Mutating a minibinder against a DsrE family protein

The target is a DsrE family protein from Burkholderiales, possibly a single domain of it: MTASLPPDAAPGSVFFGMMGTPFRSETVTSLFRMVDAALRQGRHVTVWNCGHATGLSQISLCRPPDLFAPDAPAGTTTATLVQALKRRYGDQLEWLVCRYCMEERGNTQQIPEAMVKIPFSFQHYLSAADSAMVLGVKS

The starting binder is: SGHIFRGSIKNASRKVVDLLRKLDVDSEIVFENGILHIFLPKRAAEKSKLVNLIMRVLKIGEPYEVEIVITIRRA

This is the structural model for those sequences.
């Protein structure tokens, strides 16, 4: 823990690029922990989802997990975590999904909190951030 | 034949090092716990070259199924 959390110390924006299969559990958990930590520090956070990572924020992940309790809230999933972060942090978090990657994989029904972008936008968001981390295995 | 099971990790690391050297990119490369960590300063390349560099590094990992994490920081 740092001894100081100065809001005036212009903490830089950060870009996270999820460029492939995120379903190794440590990678997905680490992403959300880093995103949450950056948001808590007051940083603007952009998350770019490409490849299989376009599956993280699909609407189907917000459905109740039990057919016999249809009124029960959805359990915690990657999509509901994105929704919770967007509710708390608003425009401080941008959750972006590559249109071509999602269409190629049939992951086209994204939560309304996600923004669908064309691939040229990747360079824009990466270059605009003060720091970036790109994670991925494309096999 | 005693090193066959580790050749893919060494090959991926060597190819990344060769690419970064060829492009004269100031970098640090650490392989640990199955993850290839690459640290680049933001000033290492023009913005358009940086995206191309990132995509080429990720492509090197594809045939070896090596997880790559690229961190770009201010100098």
């Amino acid at each position: 823990m740092t001894a100081s959390l100065p809001p005036d110390a212009a903490p830089g924006s950060v870009f996270f690029g999820m460029m492939g299969t995120p379903f190794r559990s440590e990678t997905v958990t680490s992403l959300f922990r880093m995103v949450d930590a950056a948001l808590r520090q007051g940083r603007h956070v952009t998350v770019w989802n490409c490849g299989h990572a376009t599956g993280l924020s699909q609407i189907s992940l917000c459905r109740p997990p039990d057919l016999f309790a249809p009124d029960a809230p959805a359990g915690t999933t990657t999509a509901t975590l994105v929704q919770a972060l967007k509710r708390r942090y608003g425009d401080q978090l941008e959750w972006l999904v590559c249109r071509y990657c999602m269409e190629e994989r049939g992951n086209t029904q994204q939560i309304p909190e996600a923004m669908v972008k064309i691939p040229f936008s990747f360079q824009h968001y990466l270059s605009a951030a003060d720091s970036a981390m790109v994670l991925g295995v494309k096999s | 034949s005693g090193h066959i099971f580790r050749g893919s990790i060494k090959n991926a690391s060597r190819k990344v090092v060769d690419l970064l050297r060829k492009l004269d990119v100031d970098s640090e490369i650490v392989f640990e716990n199955g993850i290839l960590h690459i640290f680049l300063p933001k000033r290492a390349a023009e913005k358009s070259k940086l995206v191309n560099l990132i995509m080429r590094v990720l492509k090197i990992g594809e045939p070896y199924e090596v997880e790559i994490v690229i961190t770009i920081r201010r100098a």

All structures and binding effects here, however plausible, are computed rather than measured.

1. The first design mutates the starting binder at A12S, G61L, E65G and I70L. On this prediction, the mutations would make binding no different. The starting binder cannot be placed reliably on the target, so there are no earlier contacts to compare. L70, in the binder's third strand, makes a backbone hydrogen bond with the target's V134, while the other new residues find no lasting partner. The starting binder remains the parent sequence.

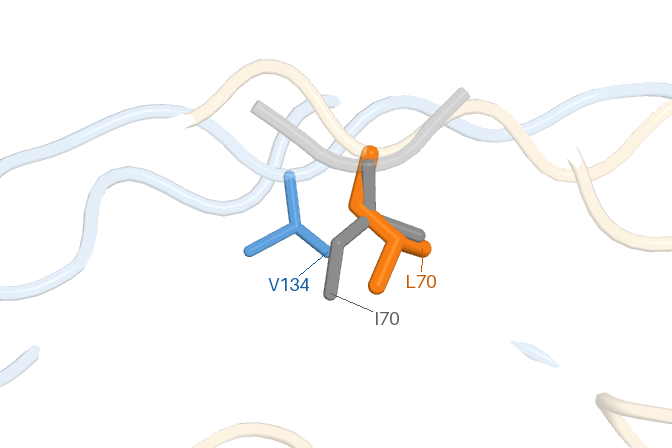
I70L beside the target's V134, with the old side chain gray, the new one orange and target residues blue. The close-ups each come from a single predicted structure, whose polar contacts are dashed; the text follows the consensus of the predictions, so the two can differ.

2. Applied to this binder, K47R, I70G and I72L are predicted to be detrimental to binding. Neither design settles into a dependable pose, so contacts cannot explain the difference. Glycine generally makes a poor strand residue, and I70G may destabilize the third strand. The mutations are dropped.

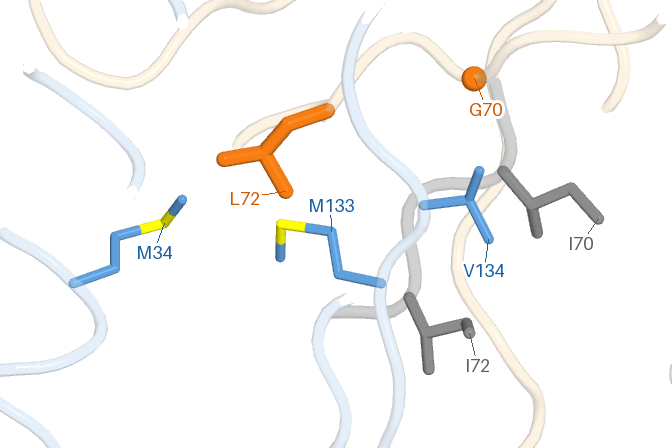
I72L and I70G near the target's M34, M133 and V134, with the old binder laid onto the new pose.

3. After G2Y, F5R, E28K and E65G, the modelled binder holds the target more tightly than the parent sequence does. Yet the new side chains contribute little directly: Y2, in the first helix, grazes the target's R24, and R5, K28 and G65 make no persistent contact. The benefit may come through the binder's fold or surface charge, but no single mutation can be credited. This design becomes the parent sequence.

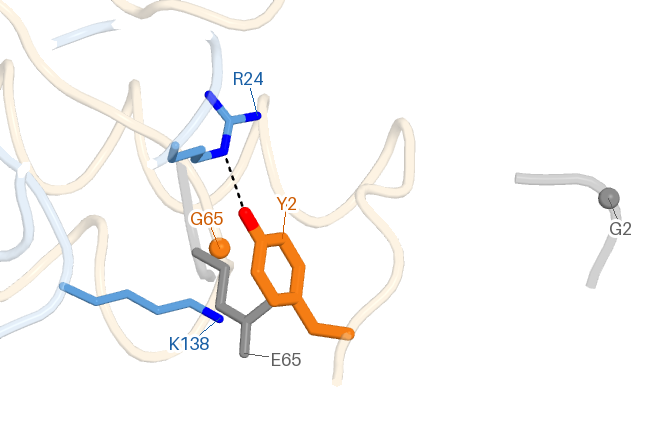
G2Y and E65G near the target's R24 and K138, with the old binder laid onto the new pose.

4. With K42E, I54V, E67D and T71D, the predicted complex seems more loosely bound. In the parent, the binder's loop residue K42 hydrogen-bonds to the backbone of the target's S127 and A129 and lies against D130. Binder E67 hydrogen-bonds to target T27 and rests on V137, I54 covers target V134, and T71 skims target A132 and M133. The mutant has no reliable pose. Charge reversal at 42 is a reasonable suspect, since glutamate cannot donate hydrogen bonds to backbone carbonyls and would repel D130. The parent is kept.

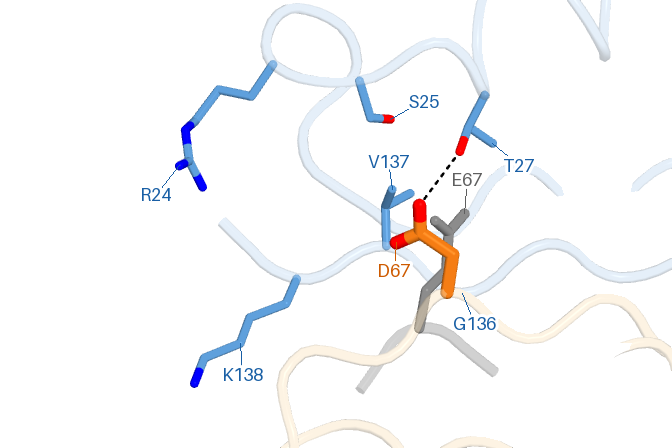
E67D among the target's R24, S25, T27, G136, V137 and K138.

5. Predicted affinity after I4Q, S48H and I68Q stands below that of the parent sequence. Position 4 has no lasting target contact either way, and H48 loses the serine's light touch on the target's Q123. Q68 keeps the backbone hydrogen bond to target G136, but in the binder's second helix V51 leaves target Q123 and M55 leaves target M19. Replacing isoleucines with polar glutamines perhaps loosens the packing that positions this helix. None is retained.

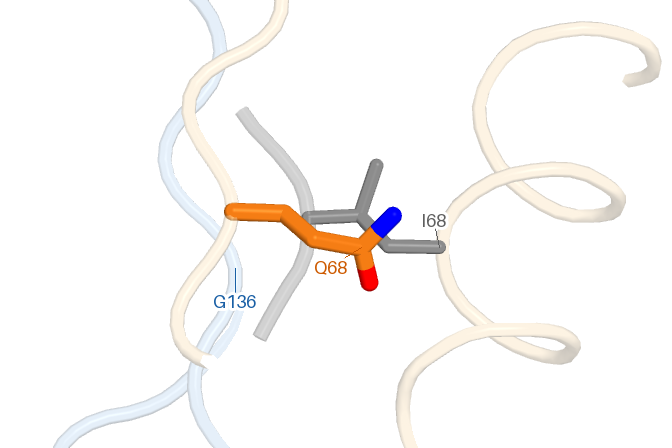
I68Q beside the target's G136.

6. P41L, V51A and I54V yield a binder that is expected to be tighter. In the second helix, A51 still sits against the target's F122 and Q123, and its backbone now hydrogen-bonds to Q123. V54 keeps the isoleucine's contact with target V134. L41 stays off the interface, as the proline did, although neighboring K42 gains a contact with target S127. Smaller side chains plausibly let the helix settle closer, though I54V also appeared in the weaker design 4 and has not been tested alone. This is the new parent sequence.

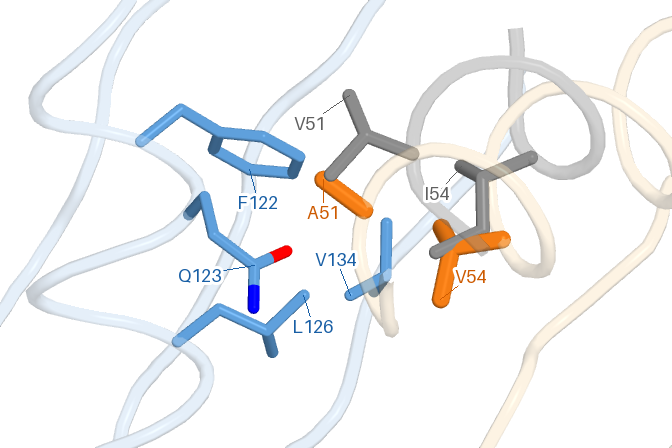
V51A and I54V facing the target's F122, Q123, L126 and V134.

7. On this prediction, K42N, I70Y and R74Y would make binding much weaker. Each alters a residue that hydrogen-bonds to the target: K42 to the backbone of S127 and A129, I70 to the backbone of V134, and R74 to the backbone of D130, with which it also forms a salt bridge. No credible pose remains. Asparagine is probably too short to stand in for lysine, and tyrosine may crowd position 70, but these effects cannot be separated. The parent stays.

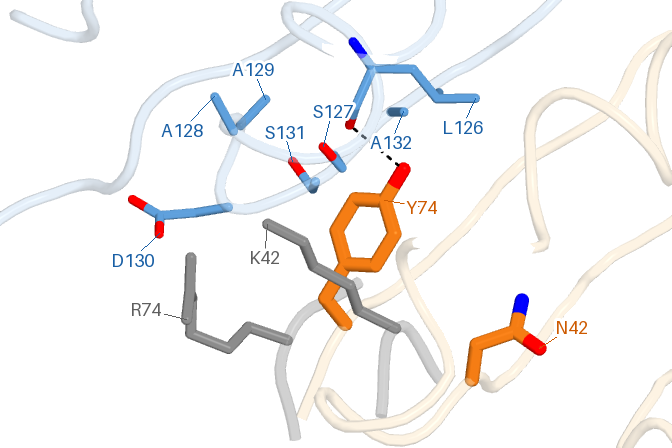
R74Y and K42N around the target's L126 to A132.

8. Applied to the parent, V54L and V69F are predicted to be strongly detrimental to binding. L54 trades the target's V134 for L126, and F69 leaves target M133 for T27, S30 and L135. Other contacts appear, including binder L58 with target V134, but K42 loses its hold on target S127 and A129. The larger side chains seem to push the binder into a less favorable seating, and both are discarded.

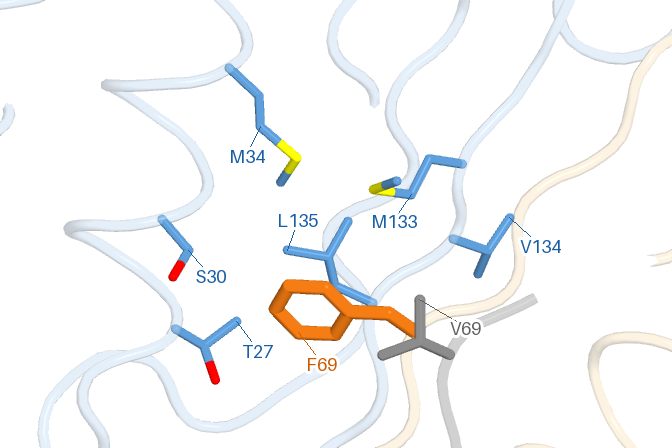
V69F among the target's T27, S30, M34, M133, V134 and L135.

9. After R5K, L58I, E62N and I72A, the binder is predicted to hold on more loosely than the parent sequence. Position 5 remains uninvolved. I58 moves from the target's M19 to V134 and V137, and N62 also picks up V137. A72 preserves the backbone hydrogen bond to target A132 but loses the isoleucine's packing against it. The new contacts may not repay the hydrophobic burial lost at M19 and A132. The parent is unchanged.

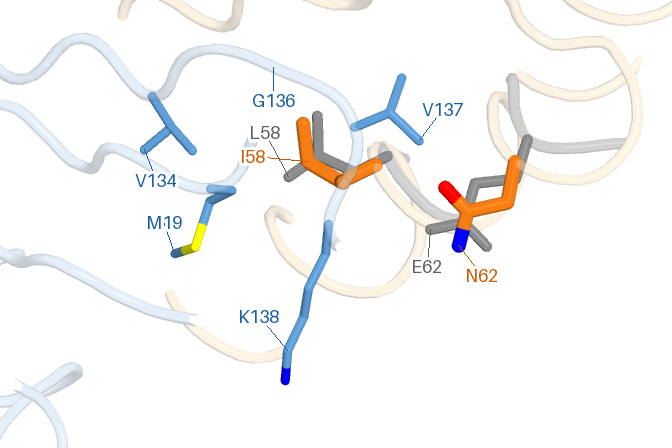
L58I and E62N near the target's M19, V134, G136, V137 and K138.

10. With I4V, V54L and I68V, the modelled complex seems far more loosely bound. V4 makes no regular target contact, and V68 keeps the backbone bond to the target's G136. As in design 8, L54 abandons target V134 for L126. Both designs carrying this leucine fall sharply, which suggests that its shape fits poorly here, although trimming the isoleucines could also hurt the binder's fold. These mutations are set aside.

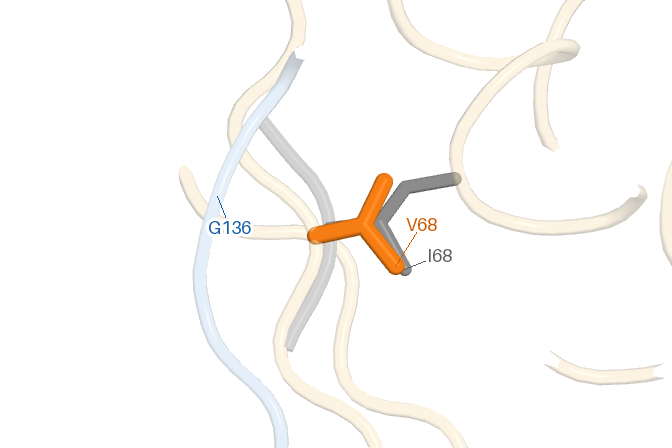
I68V beside the target's G136.

11. Computed affinity after K49E, V54I and I72V stands below that of the parent sequence. E49 loses the lysine's contact with the target's Q123, and binder A51 loses its backbone hydrogen bond to the same residue. I54 touches both target L126 and V134, while V72 retains the isoleucine's interactions with target A132. The weak point therefore looks to be the second helix, where extra bulk or reversed charge may disturb the approach to Q123. The parent stands.

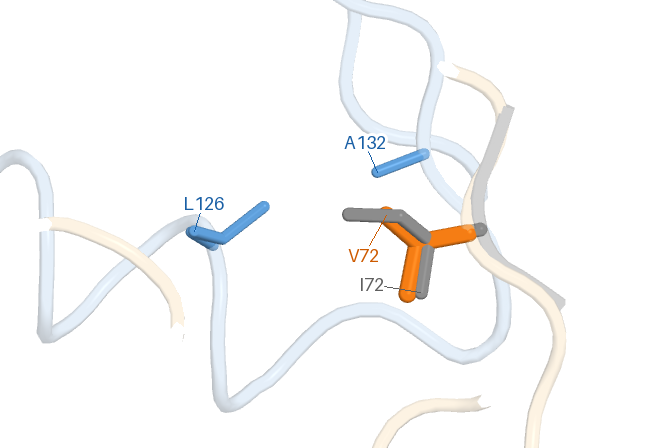
I72V near the target's L126 and A132.

12. L50Y and E67S yield what is predicted to be a looser binder. L50 rests against the target's L126 and hydrogen-bonds through its backbone to Q123, whereas Y50 only brushes L126. Position 67 exchanges faint contacts with target T27 and G136 for an equally faint one with V137. Binder A51 also loses its bond to Q123, and K42 its packing against target S127. Tyrosine may be too bulky for the space that leucine fills. Neither mutation is kept.

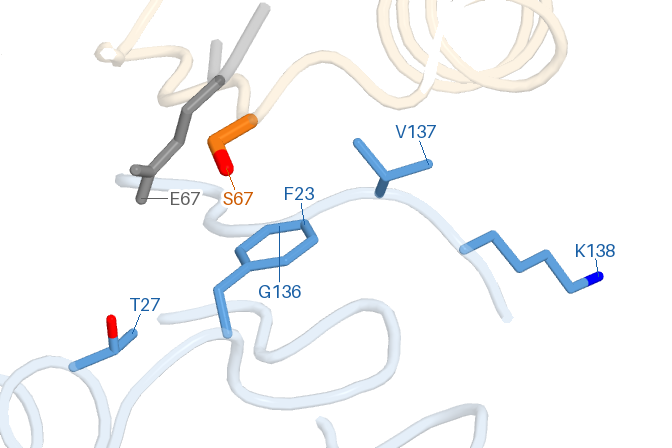
E67S among the target's F23, T27, G136, V137 and K138.

13. On this prediction, I68L, R73A and R74S would leave binding about the same. L68 maintains the backbone bond to the target's G136, and A73 skims target D130 and S131 as arginine did. S74 still touches D130 but gives up the salt bridge and backbone bond. Binder K47 gains a hold on target S127 and L58 reaches target V134, while A51 loses its bond to Q123 and K42 its packing on S127. The salt bridge thus appears dispensable, at least amid these rearrangements. The parent is retained.

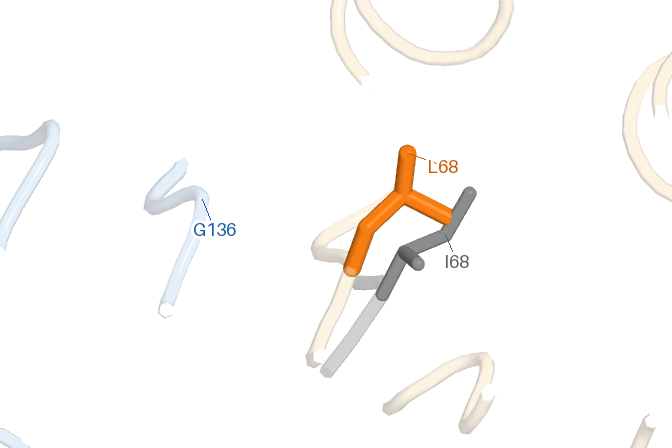
I68L beside the target's G136.

14. I68F and T71W are predicted to be detrimental to binding the target. F68 keeps the backbone bond to target G136, and W71 leans on target M133, which threonine hardly reached. However, binder K42 lets go of target S127 and A129, where R74 now makes hydrogen bonds instead. As in design 8, aromatic bulk on the third strand accompanies the displacement of K42, suggesting a costly shift in the binder's position. Both are dropped.

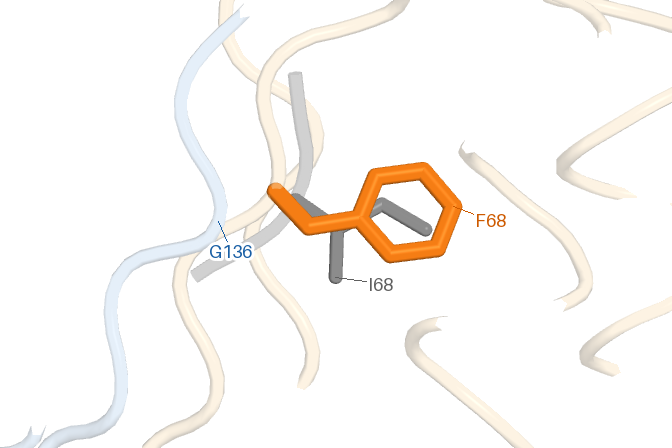
I68F beside the target's G136.

15. After I4V, A51R, V69I and I70V, the modelled binder holds on more loosely than the parent sequence. R51 keeps the contact with the target's F122 and the backbone bond to Q123, but brings its positive charge near target K138. Along the strand, I69 moves from target M133 to L135, V70 stays paired with V134, and I68 loses its bond to G136. Binder I72 shifts from target A132 to L126, while V4 remains uninvolved. Repulsion and frayed strand pairing could both contribute. The parent carries on.

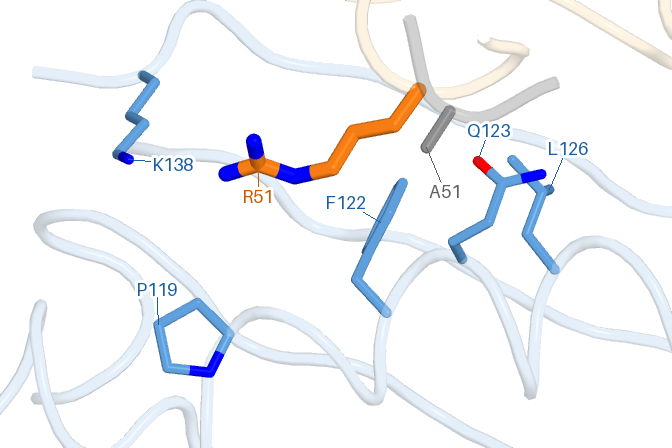
A51R among the target's P119, F122, Q123, L126 and K138.

16. With K49E, A51V and G65E, the predicted complex seems more loosely bound. E65 gains a salt bridge to the target's R24 where glycine had no partner. E49, however, again loses target Q123, and V51 touches F122 and Q123 without alanine's backbone hydrogen bond. This fits the idea that the helix needs a close approach, for which an added salt bridge does not compensate. The mutations are not adopted.

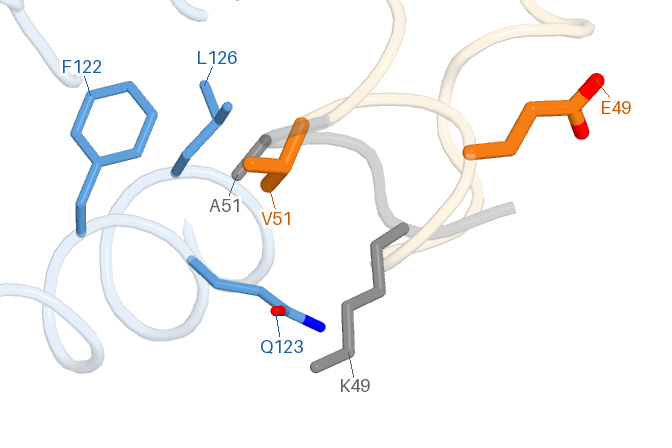
A51V and K49E facing the target's F122, Q123 and L126.

17. Expected affinity after A51Q and M55R stands far below that of the parent sequence. Q51 remains against the target's F122 and Q123 but lacks the backbone hydrogen bond. M55 lay against target M19, and R55 finds no stable partner. A charged side chain is probably a poor substitute in this methionine-to-methionine contact, and the added bulk at 51 may compound the loss. The parent is kept.

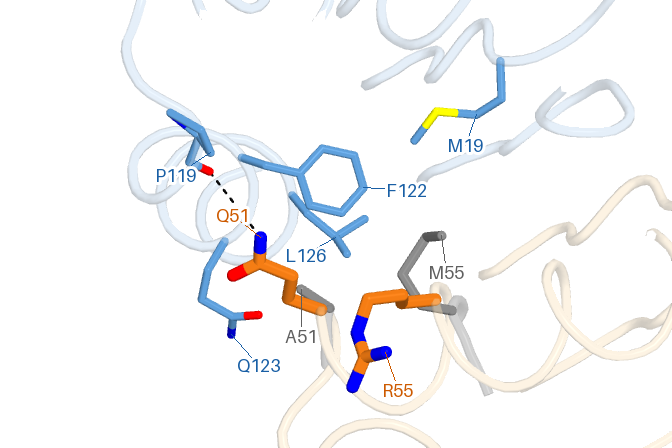
A51Q and M55R near the target's M19, P119, F122, Q123 and L126.

18. G7E, N33D and A75N yield a binder predicted to be tighter. None of these positions, in the first helix, a loop and the C-terminus, contacts the target consistently before or after. The only change at the interface is that binder K42 stops packing against target S127, so the contacts do not explain the gain. Replacing a helical glycine might steady the fold. This design becomes the parent sequence.

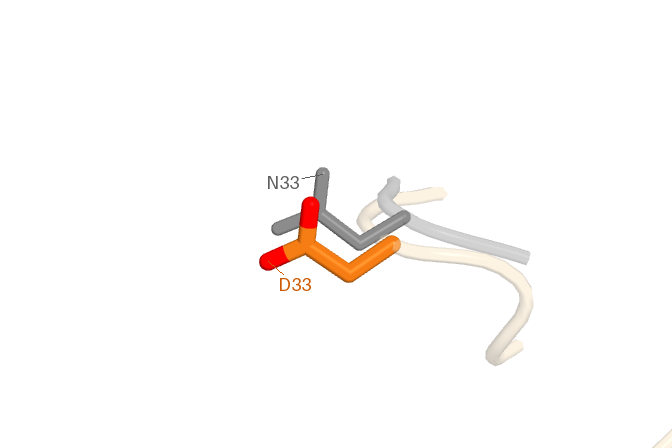
N33D, with no target residue close enough to be drawn.

19. On this prediction, I38V and A45V would make binding stronger. Neither position 38, in the second strand, nor position 45, in the loop before the second helix, engages the target before or after. Binder E67 does gain a contact with target V137. Any benefit is presumably indirect, perhaps through repacking within the binder. Both mutations are carried forward.

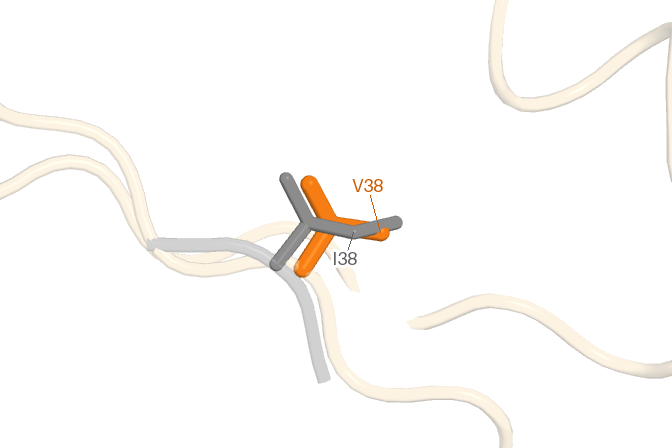
I38V, with no target residue close enough to be drawn.

Design 19 is the best overall, with a confidently modelled interface and predicted binding far stronger than at the start. It combines the mutations of designs 3, 6, 18 and 19: SYHIRRESIKNASRKVVDLLRKLDVDSKIVFEDGILHVFLLKRAVEKSKLANLVMRVLKIGEPYGVEIVITIRRN

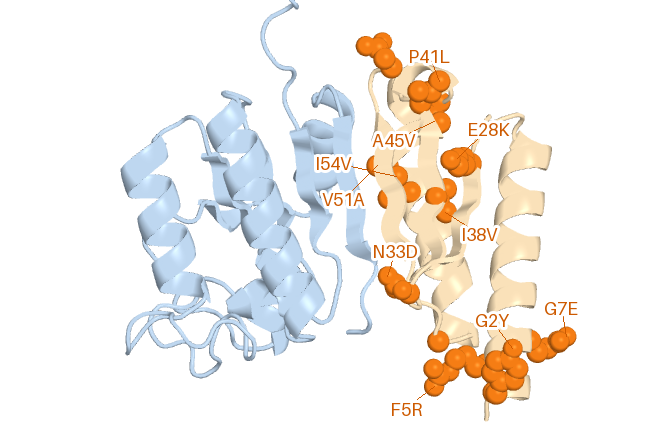
The whole final complex, with the target pale blue, the binder pale orange and side chains that differ from the start as orange spheres.

The predictions favor a binder that pairs a strand with the target's exposed strand and lays a helix alongside. Binder I68, I70 and I72 make backbone hydrogen bonds to target G136, V134 and A132, while V69 rests on M133 and L135. Medium-sized aliphatic side chains suit this strand. Designs with leucine at 68 or 70 break even, whereas those with aromatics at 68 to 71, glycine at 70 or glutamine at 68 fare worse.

On the helix, the models favor a close, mostly hydrophobic fit: L50 against target L126, a small A51 against F122 and Q123, a compact V54 against L126 and V134, M55 against M19 and F122, and L58 against M19. Larger residues at 50, 51 and 54, glutamate at 49 and arginine at 55 all accompany weaker predicted binding.

Polar contacts border this core. Binder K42 hydrogen-bonds to the backbone of target S127 and A129, and both designs that replace it lose a reliable pose. K47 also engages S127, E67 forms a salt bridge with target R24, and R74 forms a seemingly less essential one with target D130. Since every mutation was tested in company, these preferences are inferences. They favor keeping the long lysine at 42, avoiding bulk between the two proteins, and exploring positions outside the interface, where most of the retained mutations lie.